Engineer: The target is 1,4-dihydroxy-2-naphthoyl-CoA hydrolase from Gammaproteobacteria: MTERTLNAEVVIMTSFQDADPMGVIYHGNYFRYFEEARRVMMEKIDYGYLAMSASGYMWPIIDTAVRYVKPIQFNQEIRVTATLTEYENRLRTDYVIYDAESGKRLTKGHTTQVAVSIDEQEMCFVSPKALTDRLEAYFNAA

The starting nanobody, numbered sequentially along its chain, is: QVQLVESGGGLVQVGGSLRLSCVVSGSSLGISSVGWYRQAPGKRREMVADILIDGDTNYAGSVKGRFTISRDNAKKTSYLQMNNVKPEDTGVYYCRLDYLSSYWGQGTQVTVSS

Modelled complex:
């Protein structure tokens, strides 16, 4: 793995509220689990939701995909990983969900986000310095 | 319930070494990653190092080559070995665990004197 890797992982207990009547996690709730791992990942570079807003940008998701390999039940401990795979023009984050006890892979997915200037309400073609400066500070010596 | 307690902070001379410890109680340390962050006066909290559940490590560029993170799962303890410390390493050091929720310790002060 290269020196320029930003990743994170979290352990989550799935909730009964997330499940369908059969006790299987509703497929739409997987994005909340991805978001928790992404939140921790972005906090490593001090670019969580508050910092994003303070920098003058929103980061809406413009694309996402999920591959459901095995179902997830409620009351299951899962380990969710997030890895930043692209940041120069878009933020692409890849996710994997594992059963925390067995280590078996349950889900793969990704999200792609774009910076949108709050003041100008325009999509940015290139990721703003608010993001890239934080990434460079994290990757490089001060 | 999960609790994190840092220790090992104190005064250290420029170029010296110090080892910080973070003891985790209440839940299994071996299920999730452990991270170390620091905050100097007037600055935002910044990530220093983490160790993932599989043992892979990540370091902020400012400490790479000088700091080493490790973990002893039997003792439910993470260590941050700080070598060749610099004045900019001064701050309060916190450990963090993302297991069922995000938990922080109370912090331990490290002061690097010239």
């Amino acid at each position: 793995m290269t020196e320029r890797t930003l990743n994170a992982e979290v352990v989550i207990m799935t909730s009964f509220q997330d499940a369908d009547p059969m006790g299987v996690i509703y497929h739409g709730n997987y994005f909340r689990y991805f978001e928790e791992a992404r939140r921790v990942m972005m906090e490593k570079i001090d670019y969580g939701y508050l910092a994003m807003s303070a920098s003058g940008y929103m980061w809406p998701i413009i694309d996402t995909a999920v591959r459901y390999v095995k179902p997830i039940q409620f009351n299951q401990e899962i380990r969710v990983t997030a890895t930043l795979t692209e940041y120069e023009n878009r933020l692409r984050t890849d996710y994997v969900i594992y059963d925390a006890e067995s280590g078996k892979r349950l889900t793969k997915g990704h999200t792609t986000q774009v910076a949108v200037s709050i003041d100008e309400q325009e999509m940015c073609f290139v990721s703003p310095k608010a993001l890239t400066d934080r990434l460079e500070a994290y990757f490089n010596a001060a | 319930q999960v609790q994190l307690v840092e220790s090992g902070g104190g005064l250290v001379q420029v170029g010296g070494s110090l080892r910080l410890s973070c003891v985790v109680s209440g839940s299994s340390l071996g299920i999730s990653s452990v991270g170390w962050y620091r905050q100097a006066p007037g600055k935002r909290r910044e990530m220093v190092a983490d160790i993932l559940i599989d043992g892979d490590t990540n370091y902020a560029g400012s400490v790479k080559g000088r700091f080493t993170i490790s973990r002893d799962n039997a003792k439910k303890t993470s260590y941050l070995q700080m070598n060749n410390v610099k004045p900019e390493d001064t701050g309060v050091y916190y450990c963090r665990l993302d297991y069922l929720s995000s938990y922080w310790g109370q912090g331990t002060q490290v002061t690097v004197s010239s």

All structures and binding outcomes here are computed, not measured.

What does Y99H+S102R in the binder's CDR3 do to binding?

Analyst: It is predicted to impair binding severely. Binder Tyr99 lies against target Val11 and hydrogen-bonds to target Glu77, while binder Ser102 hydrogen-bonds to target Arg39. The variant has no reliable placement. Arginine may be repelled by Arg39, but either substitution could be responsible.

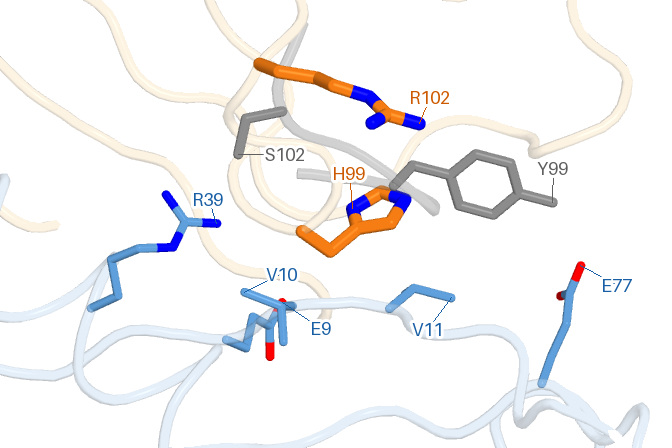
Y99H+S102R overlaid on the earlier pose near target Val11, Arg39 and Glu77, with old side chains gray, new ones orange and target residues blue. Dashes in these pictures mark polar contacts in a single prediction; the description keeps to bonds found in a majority of the models.

Engineer: Does S33A+L52I undermine what the starting design does well?

Analyst: Yes, predicted binding falls sharply. Binder Ser33 in CDR1 and Leu52 in CDR2 both rest against target Glu9. With the pair changed, the binding position becomes uncertain, and the contacts don't show why.

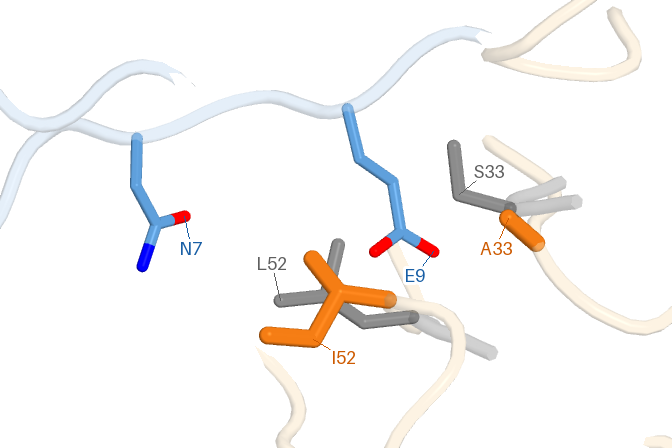
S33A+L52I overlaid on the earlier pose near target Asn7 and Glu9.

Engineer: Is binding lower or higher after D50F+I53M in CDR2?

Analyst: Much lower than the start, in the prediction. Binder Asp50 forms a salt bridge with target Lys44, and binder Ile53 sits against target Glu9 and Arg79. No convincing complex emerges afterward, perhaps because phenylalanine cannot pair with the lysine's charge.

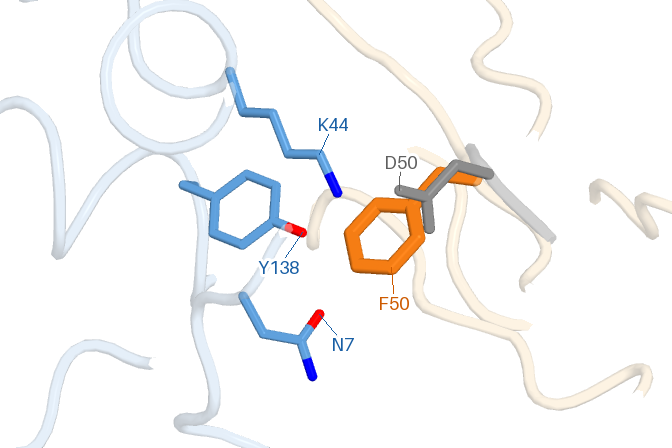
D50F overlaid on the earlier pose near target Asn7, Lys44 and Tyr138.

Engineer: Suppose Y99D+L100I were present. Would the starting design become a poorer binder?

Analyst: Yes, a far poorer one is predicted, with no settled position. Binder Leu100 pairs its backbone with target Val11 and also touches target Ile12, Met13 and Glu77. Isoleucine's earlier branching could disturb that fit, while aspartate at binder position 99 removes a ring and may repel Glu77.

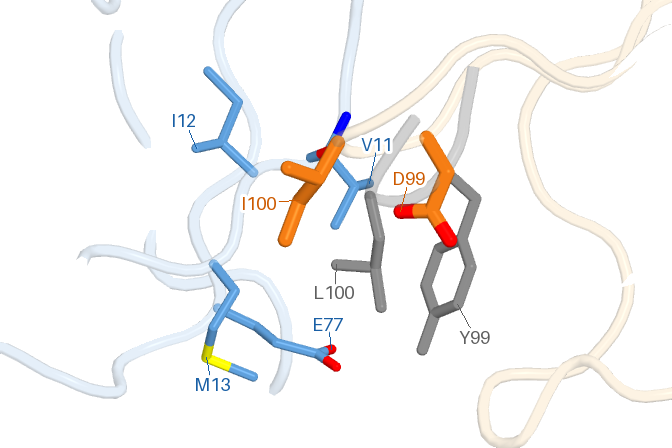
Y99D+L100I overlaid on the earlier pose near target Val11, Ile12, Met13 and Glu77.

Engineer: Explain what S32I+Y99F does to binding.

Analyst: It greatly impairs predicted binding relative to the start. Binder Ser32 in CDR1 only grazes target Glu9, and Phe99 lacks the hydroxyl that tyrosine can offer target Glu77. That loss or the added CDR1 bulk might explain why the variant cannot be placed confidently.

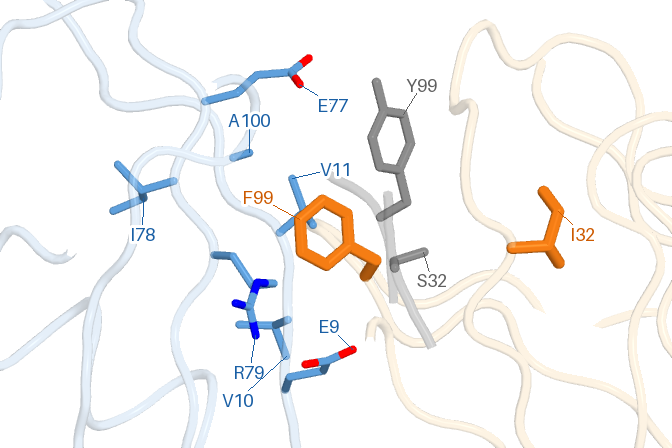
S32I+Y99F overlaid on the earlier pose near target Glu9, Val11, Glu77 and Arg79.

Engineer: Does S33T+Y99R undermine the starting interface?

Analyst: Yes, the modelled loss is large. The binder's Ser33 meets target Glu9 and its Tyr99 meets target Val11 and Glu77, but their replacements have no dependable contacts. Arginine could in principle pair with Glu77, yet it may cover Val11 less well than a ring.

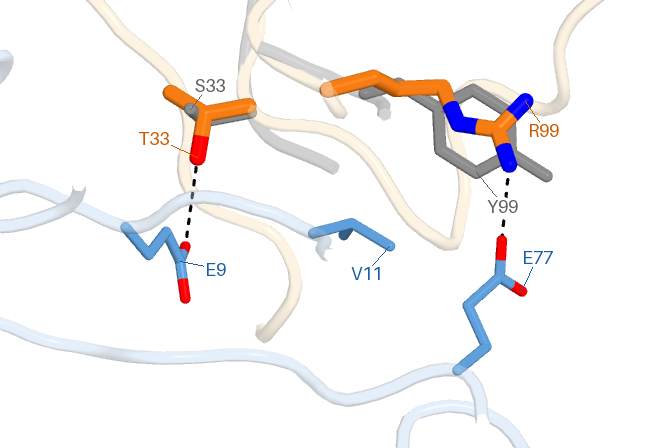
S33T+Y99R with target Glu9, Val11 and Glu77.

Engineer: Is binding lower or higher after N58L+S102P?

Analyst: It is predicted to be far lower than the start, and the pose is uncertain. Binder Asn58 in CDR2 hydrogen-bonds to target Asn7, as binder Ser102 does to target Arg39. Neither new side chain can hydrogen-bond, and proline may also distort CDR3.

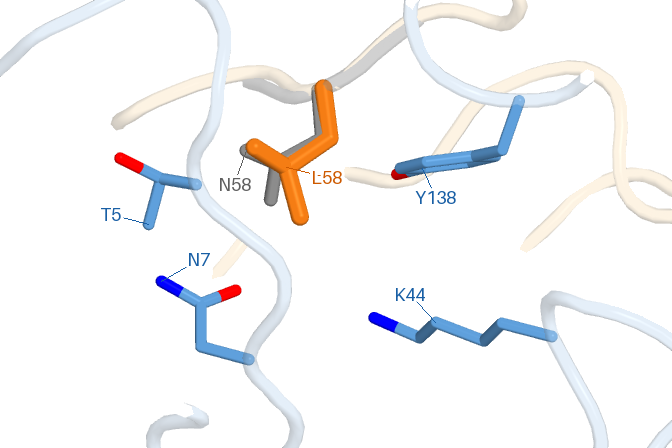
N58L overlaid on the earlier pose near target Thr5, Asn7, Lys44 and Tyr138.

Engineer: Suppose L52F+D56E were present in CDR2. Would this be a poorer binder?

Analyst: No, it is predicted to be a better one, and becomes the best design so far. Where binder Leu52 touches only target Glu9, Phe52 spreads across Asn7, Ala8 and Glu9 of that strand. Binder Asp56 has no steady partner, whereas the longer Glu56 hydrogen-bonds to target Asn7. A broad ring plausibly suits the strand's surface, though the two effects aren't separated.

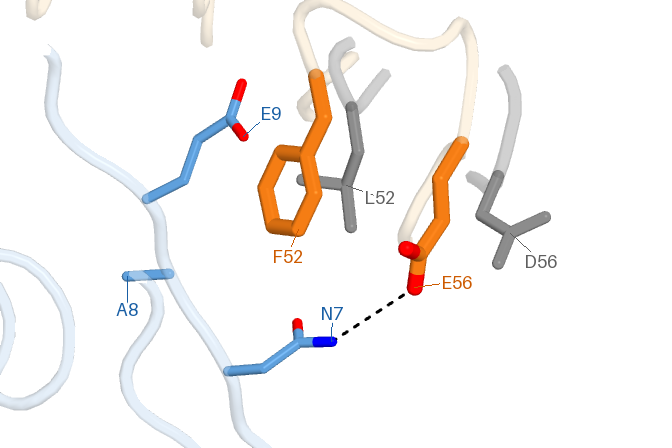
L52F+D56E with target Asn7, Ala8 and Glu9.

Engineer: With those carried forward, what does S32Y+F52Y do?

Analyst: It badly impairs computed binding. Binder Ser32 now just brushes target Val11, and binder Phe52 covers target Asn7 through Glu9. With two tyrosines, no clear arrangement emerges. Position 32 may lack room for a ring, or the added hydroxyl at 52 may fit poorly.

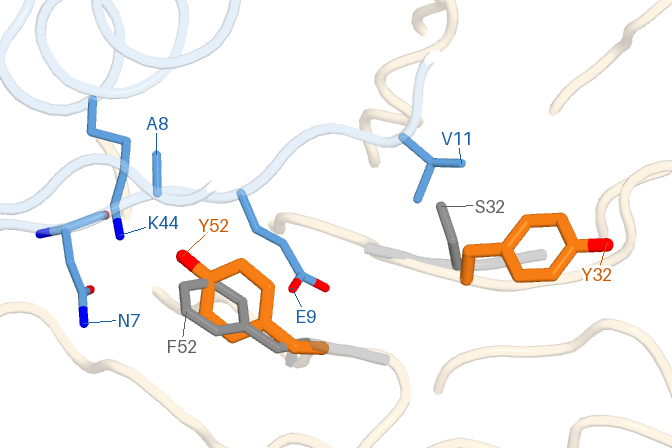
S32Y+F52Y overlaid on the earlier pose near target Asn7, Ala8, Glu9 and Val11.

Engineer: Does S33M+Y59F undermine the best design so far?

Analyst: Yes, heavily, according to the prediction, which leaves the binder's position unresolved. Binder Ser33 sits against target Glu9, while binder Tyr59 in CDR2 hardly reaches target Tyr138. Methionine may be too long beside Glu9, although the lost tyrosine hydroxyl could also matter.

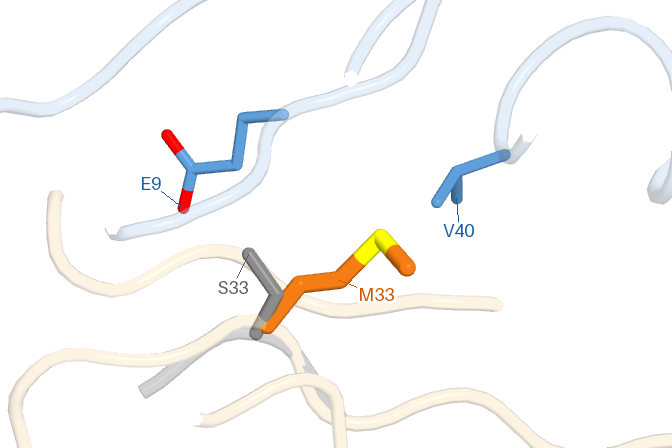
S33M overlaid on the earlier pose near target Glu9 and Val40.

Engineer: Is binding lower or higher after D50E+S102V?

Analyst: Much lower binding is expected, with no trustworthy pose. In the best design so far, binder Asp50 pairs with target Lys44, and binder Ser102 only skims target Arg39 and Val40. Glutamate keeps the charge, so its extra length or the valine may be the problem.

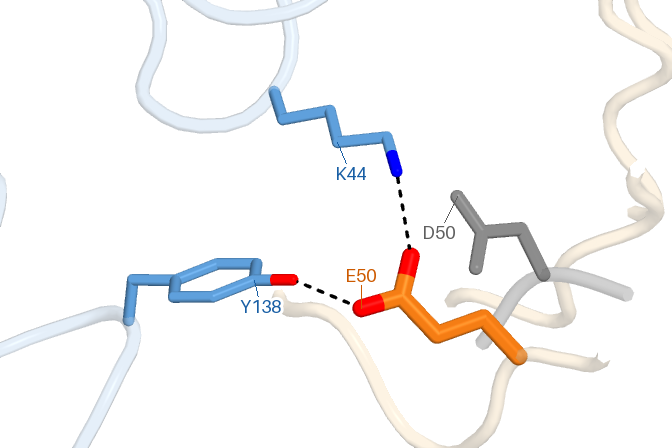
D50E with target Lys44 and Tyr138.

Engineer: Suppose D98A+S102V were present in CDR3 instead. Would binding be poorer?

Analyst: Yes, far poorer as modelled. Binder Asp98 contacts target Val10 and Val40. Ala98 keeps Val10 and gains a backbone hydrogen bond with target Val11, but loses Val40, while binder Val102 only grazes target Arg39. The salt bridge from binder Arg96 to target Glu43 also disappears, suggesting that CDR3 loosens its hold on the target helix.

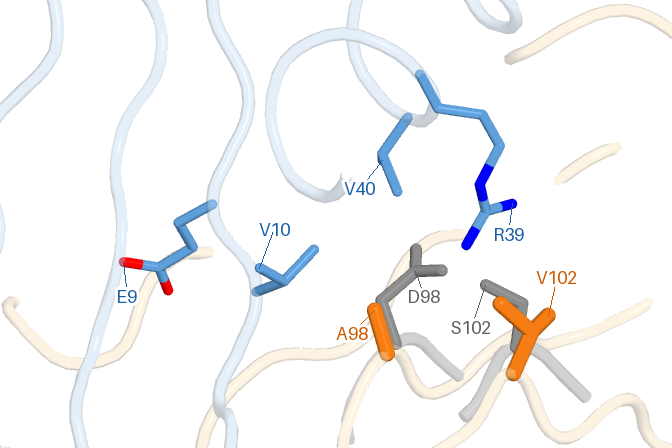
D98A+S102V with target Glu9, Val10, Arg39 and Val40.

Engineer: Explain what I53T+E56L in CDR2 does to binding.

Analyst: It enhances predicted binding, and both substitutions are kept. Binder Ile53 rests on target Arg79 and makes a backbone hydrogen bond to target Glu9. Thr53 retains those contacts, nestles against Glu9 and adds hydrogen bonds to both residues. A small hydroxyl group seems well suited to this charged pair. Binder Leu56 gives up glutamate's hydrogen bond to target Asn7, so that bond appears dispensable.

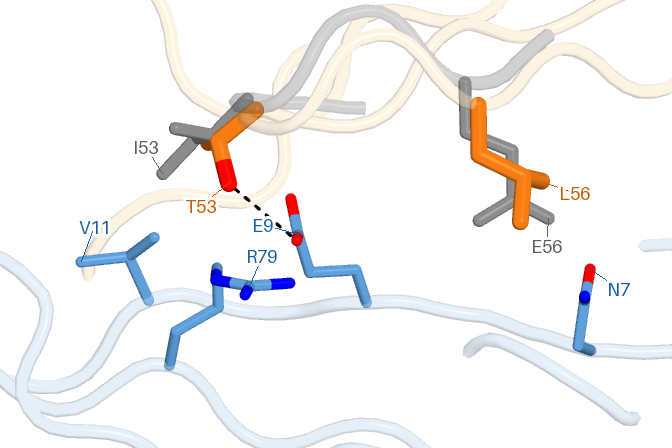
I53T+E56L with target Asn7, Glu9, Val11 and Arg79.

Engineer: Does R96H+S102F in CDR3 undermine what this design does well?

Analyst: Yes, predicted binding drops steeply, and the variant has no reliable placement. Binder Arg96 sits near the like charge of target Arg39 but forms a salt bridge with target Glu43. Mostly neutral histidine would ease the repulsion at the likely cost of the bridge. Phenylalanine, meanwhile, cannot reproduce binder Ser102's hydrogen bond to Arg39 with its side chain.

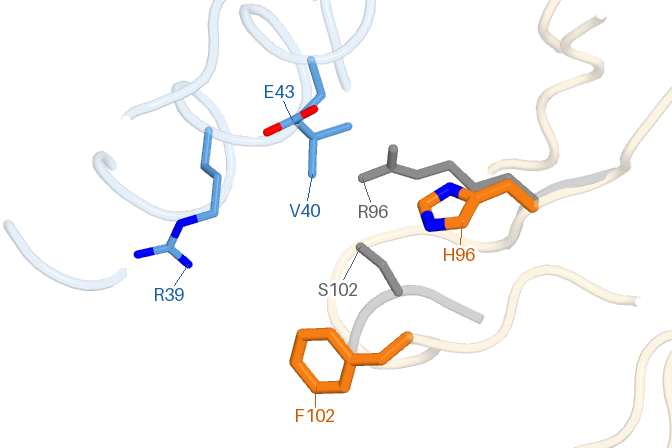
R96H+S102F with target Arg39, Val40 and Glu43.

Engineer: Is binding lower or higher after S33A+S102T?

Analyst: Higher in the prediction, making this the best design so far. Binder Ala33 keeps serine's packing and backbone hydrogen bond with target Glu9. Binder Thr102 loses the hydrogen bond to target Arg39 and only brushes it. Elsewhere, binder Leu100 gains packing against target Val11, and binder Leu29 loses its contact with target Glu77. These shifts don't clearly explain the gain. The earlier loss with S33A may therefore reflect L52I or the different surrounding sequence.

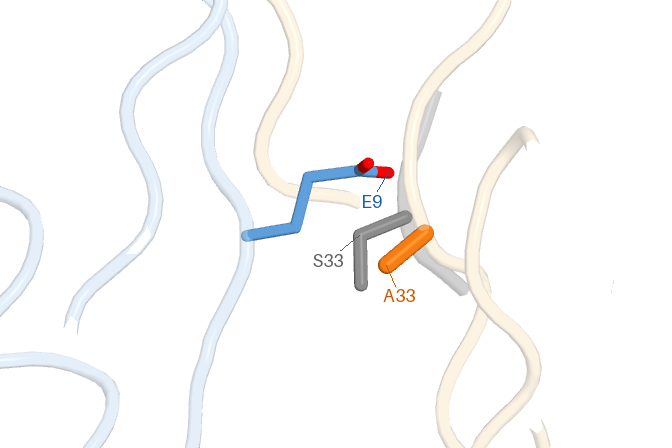
S33A with target Glu9.

Engineer: Suppose L56H+Y59L were added in CDR2. Would this become a poorer binder?

Analyst: No, it is predicted to be about as good, and the best design so far stands. Binder His56 hydrogen-bonds to target Asn7, which Leu56 scarcely reaches. Binder Leu59, like the tyrosine, only skims target Tyr138. Both positions seem peripheral, though opposing effects could cancel.

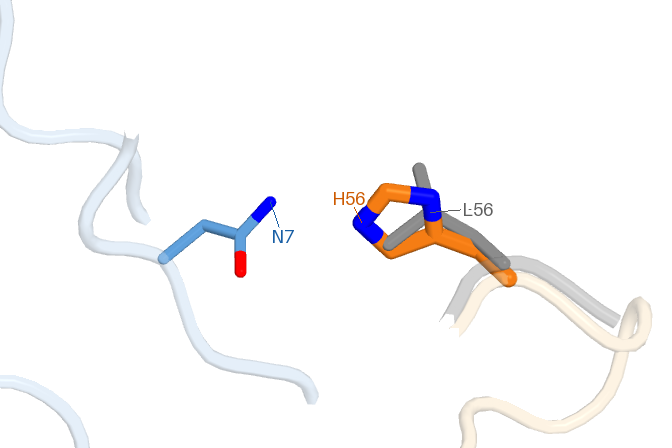
L56H with target Asn7.

Engineer: Which design is best overall?

Analyst: The one carrying S33A+L52F+I53T+D56L+S102T, with a confidently modelled interface and far better predicted binding than the start: QVQLVESGGGLVQVGGSLRLSCVVSGSSLGISAVGWYRQAPGKRREMVADIFTDGLTNYAGSVKGRFTISRDNAKKTSYLQMNNVKPEDTGVYYCRLDYLSTYWGQGTQVTVSS

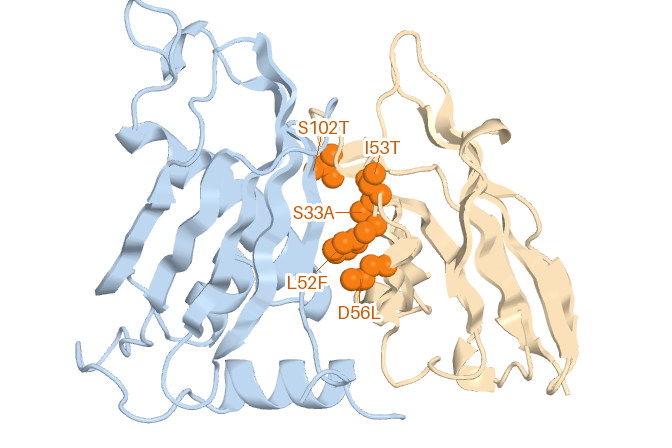
The whole final complex, with the target pale blue, the binder pale orange and side chains that differ from the start as orange spheres.

Engineer: What does this target want from a binder?

Analyst: The predictions favor close coverage of the target strand from Asn7 to Met13. On the binder, that means a phenylalanine ring at 52, a small residue at 33 beside target Glu9, and threonine at 53 to hydrogen-bond with target Glu9 and Arg79. Binder Asn58 offers a polar partner to target Asn7. Binder Asp98 and Leu100 pair their backbones with target Val11, while binder Tyr99 supplies a ring for Val11 and a hydrogen bond for target Glu77.

Along the target's helices, they favor complementary charges: binder Arg44, Asp50 and Arg96 opposite target Asp46, Lys44 and Glu43, respectively. The binder's framework Met47, Ala60 and Gly61 also meet target Tyr138, though no variant tests them. Binder position 56 appears tolerant, and 102 seems to prefer small, polar serine or threonine.

The predictions disfavor variants that replace binder Asp50, Asn58, Arg96, Asp98, Tyr99 or Leu100, enlarge positions 32 or 33, or put isoleucine or tyrosine at 52. Because every variant changes two residues, each single-position preference remains an inference.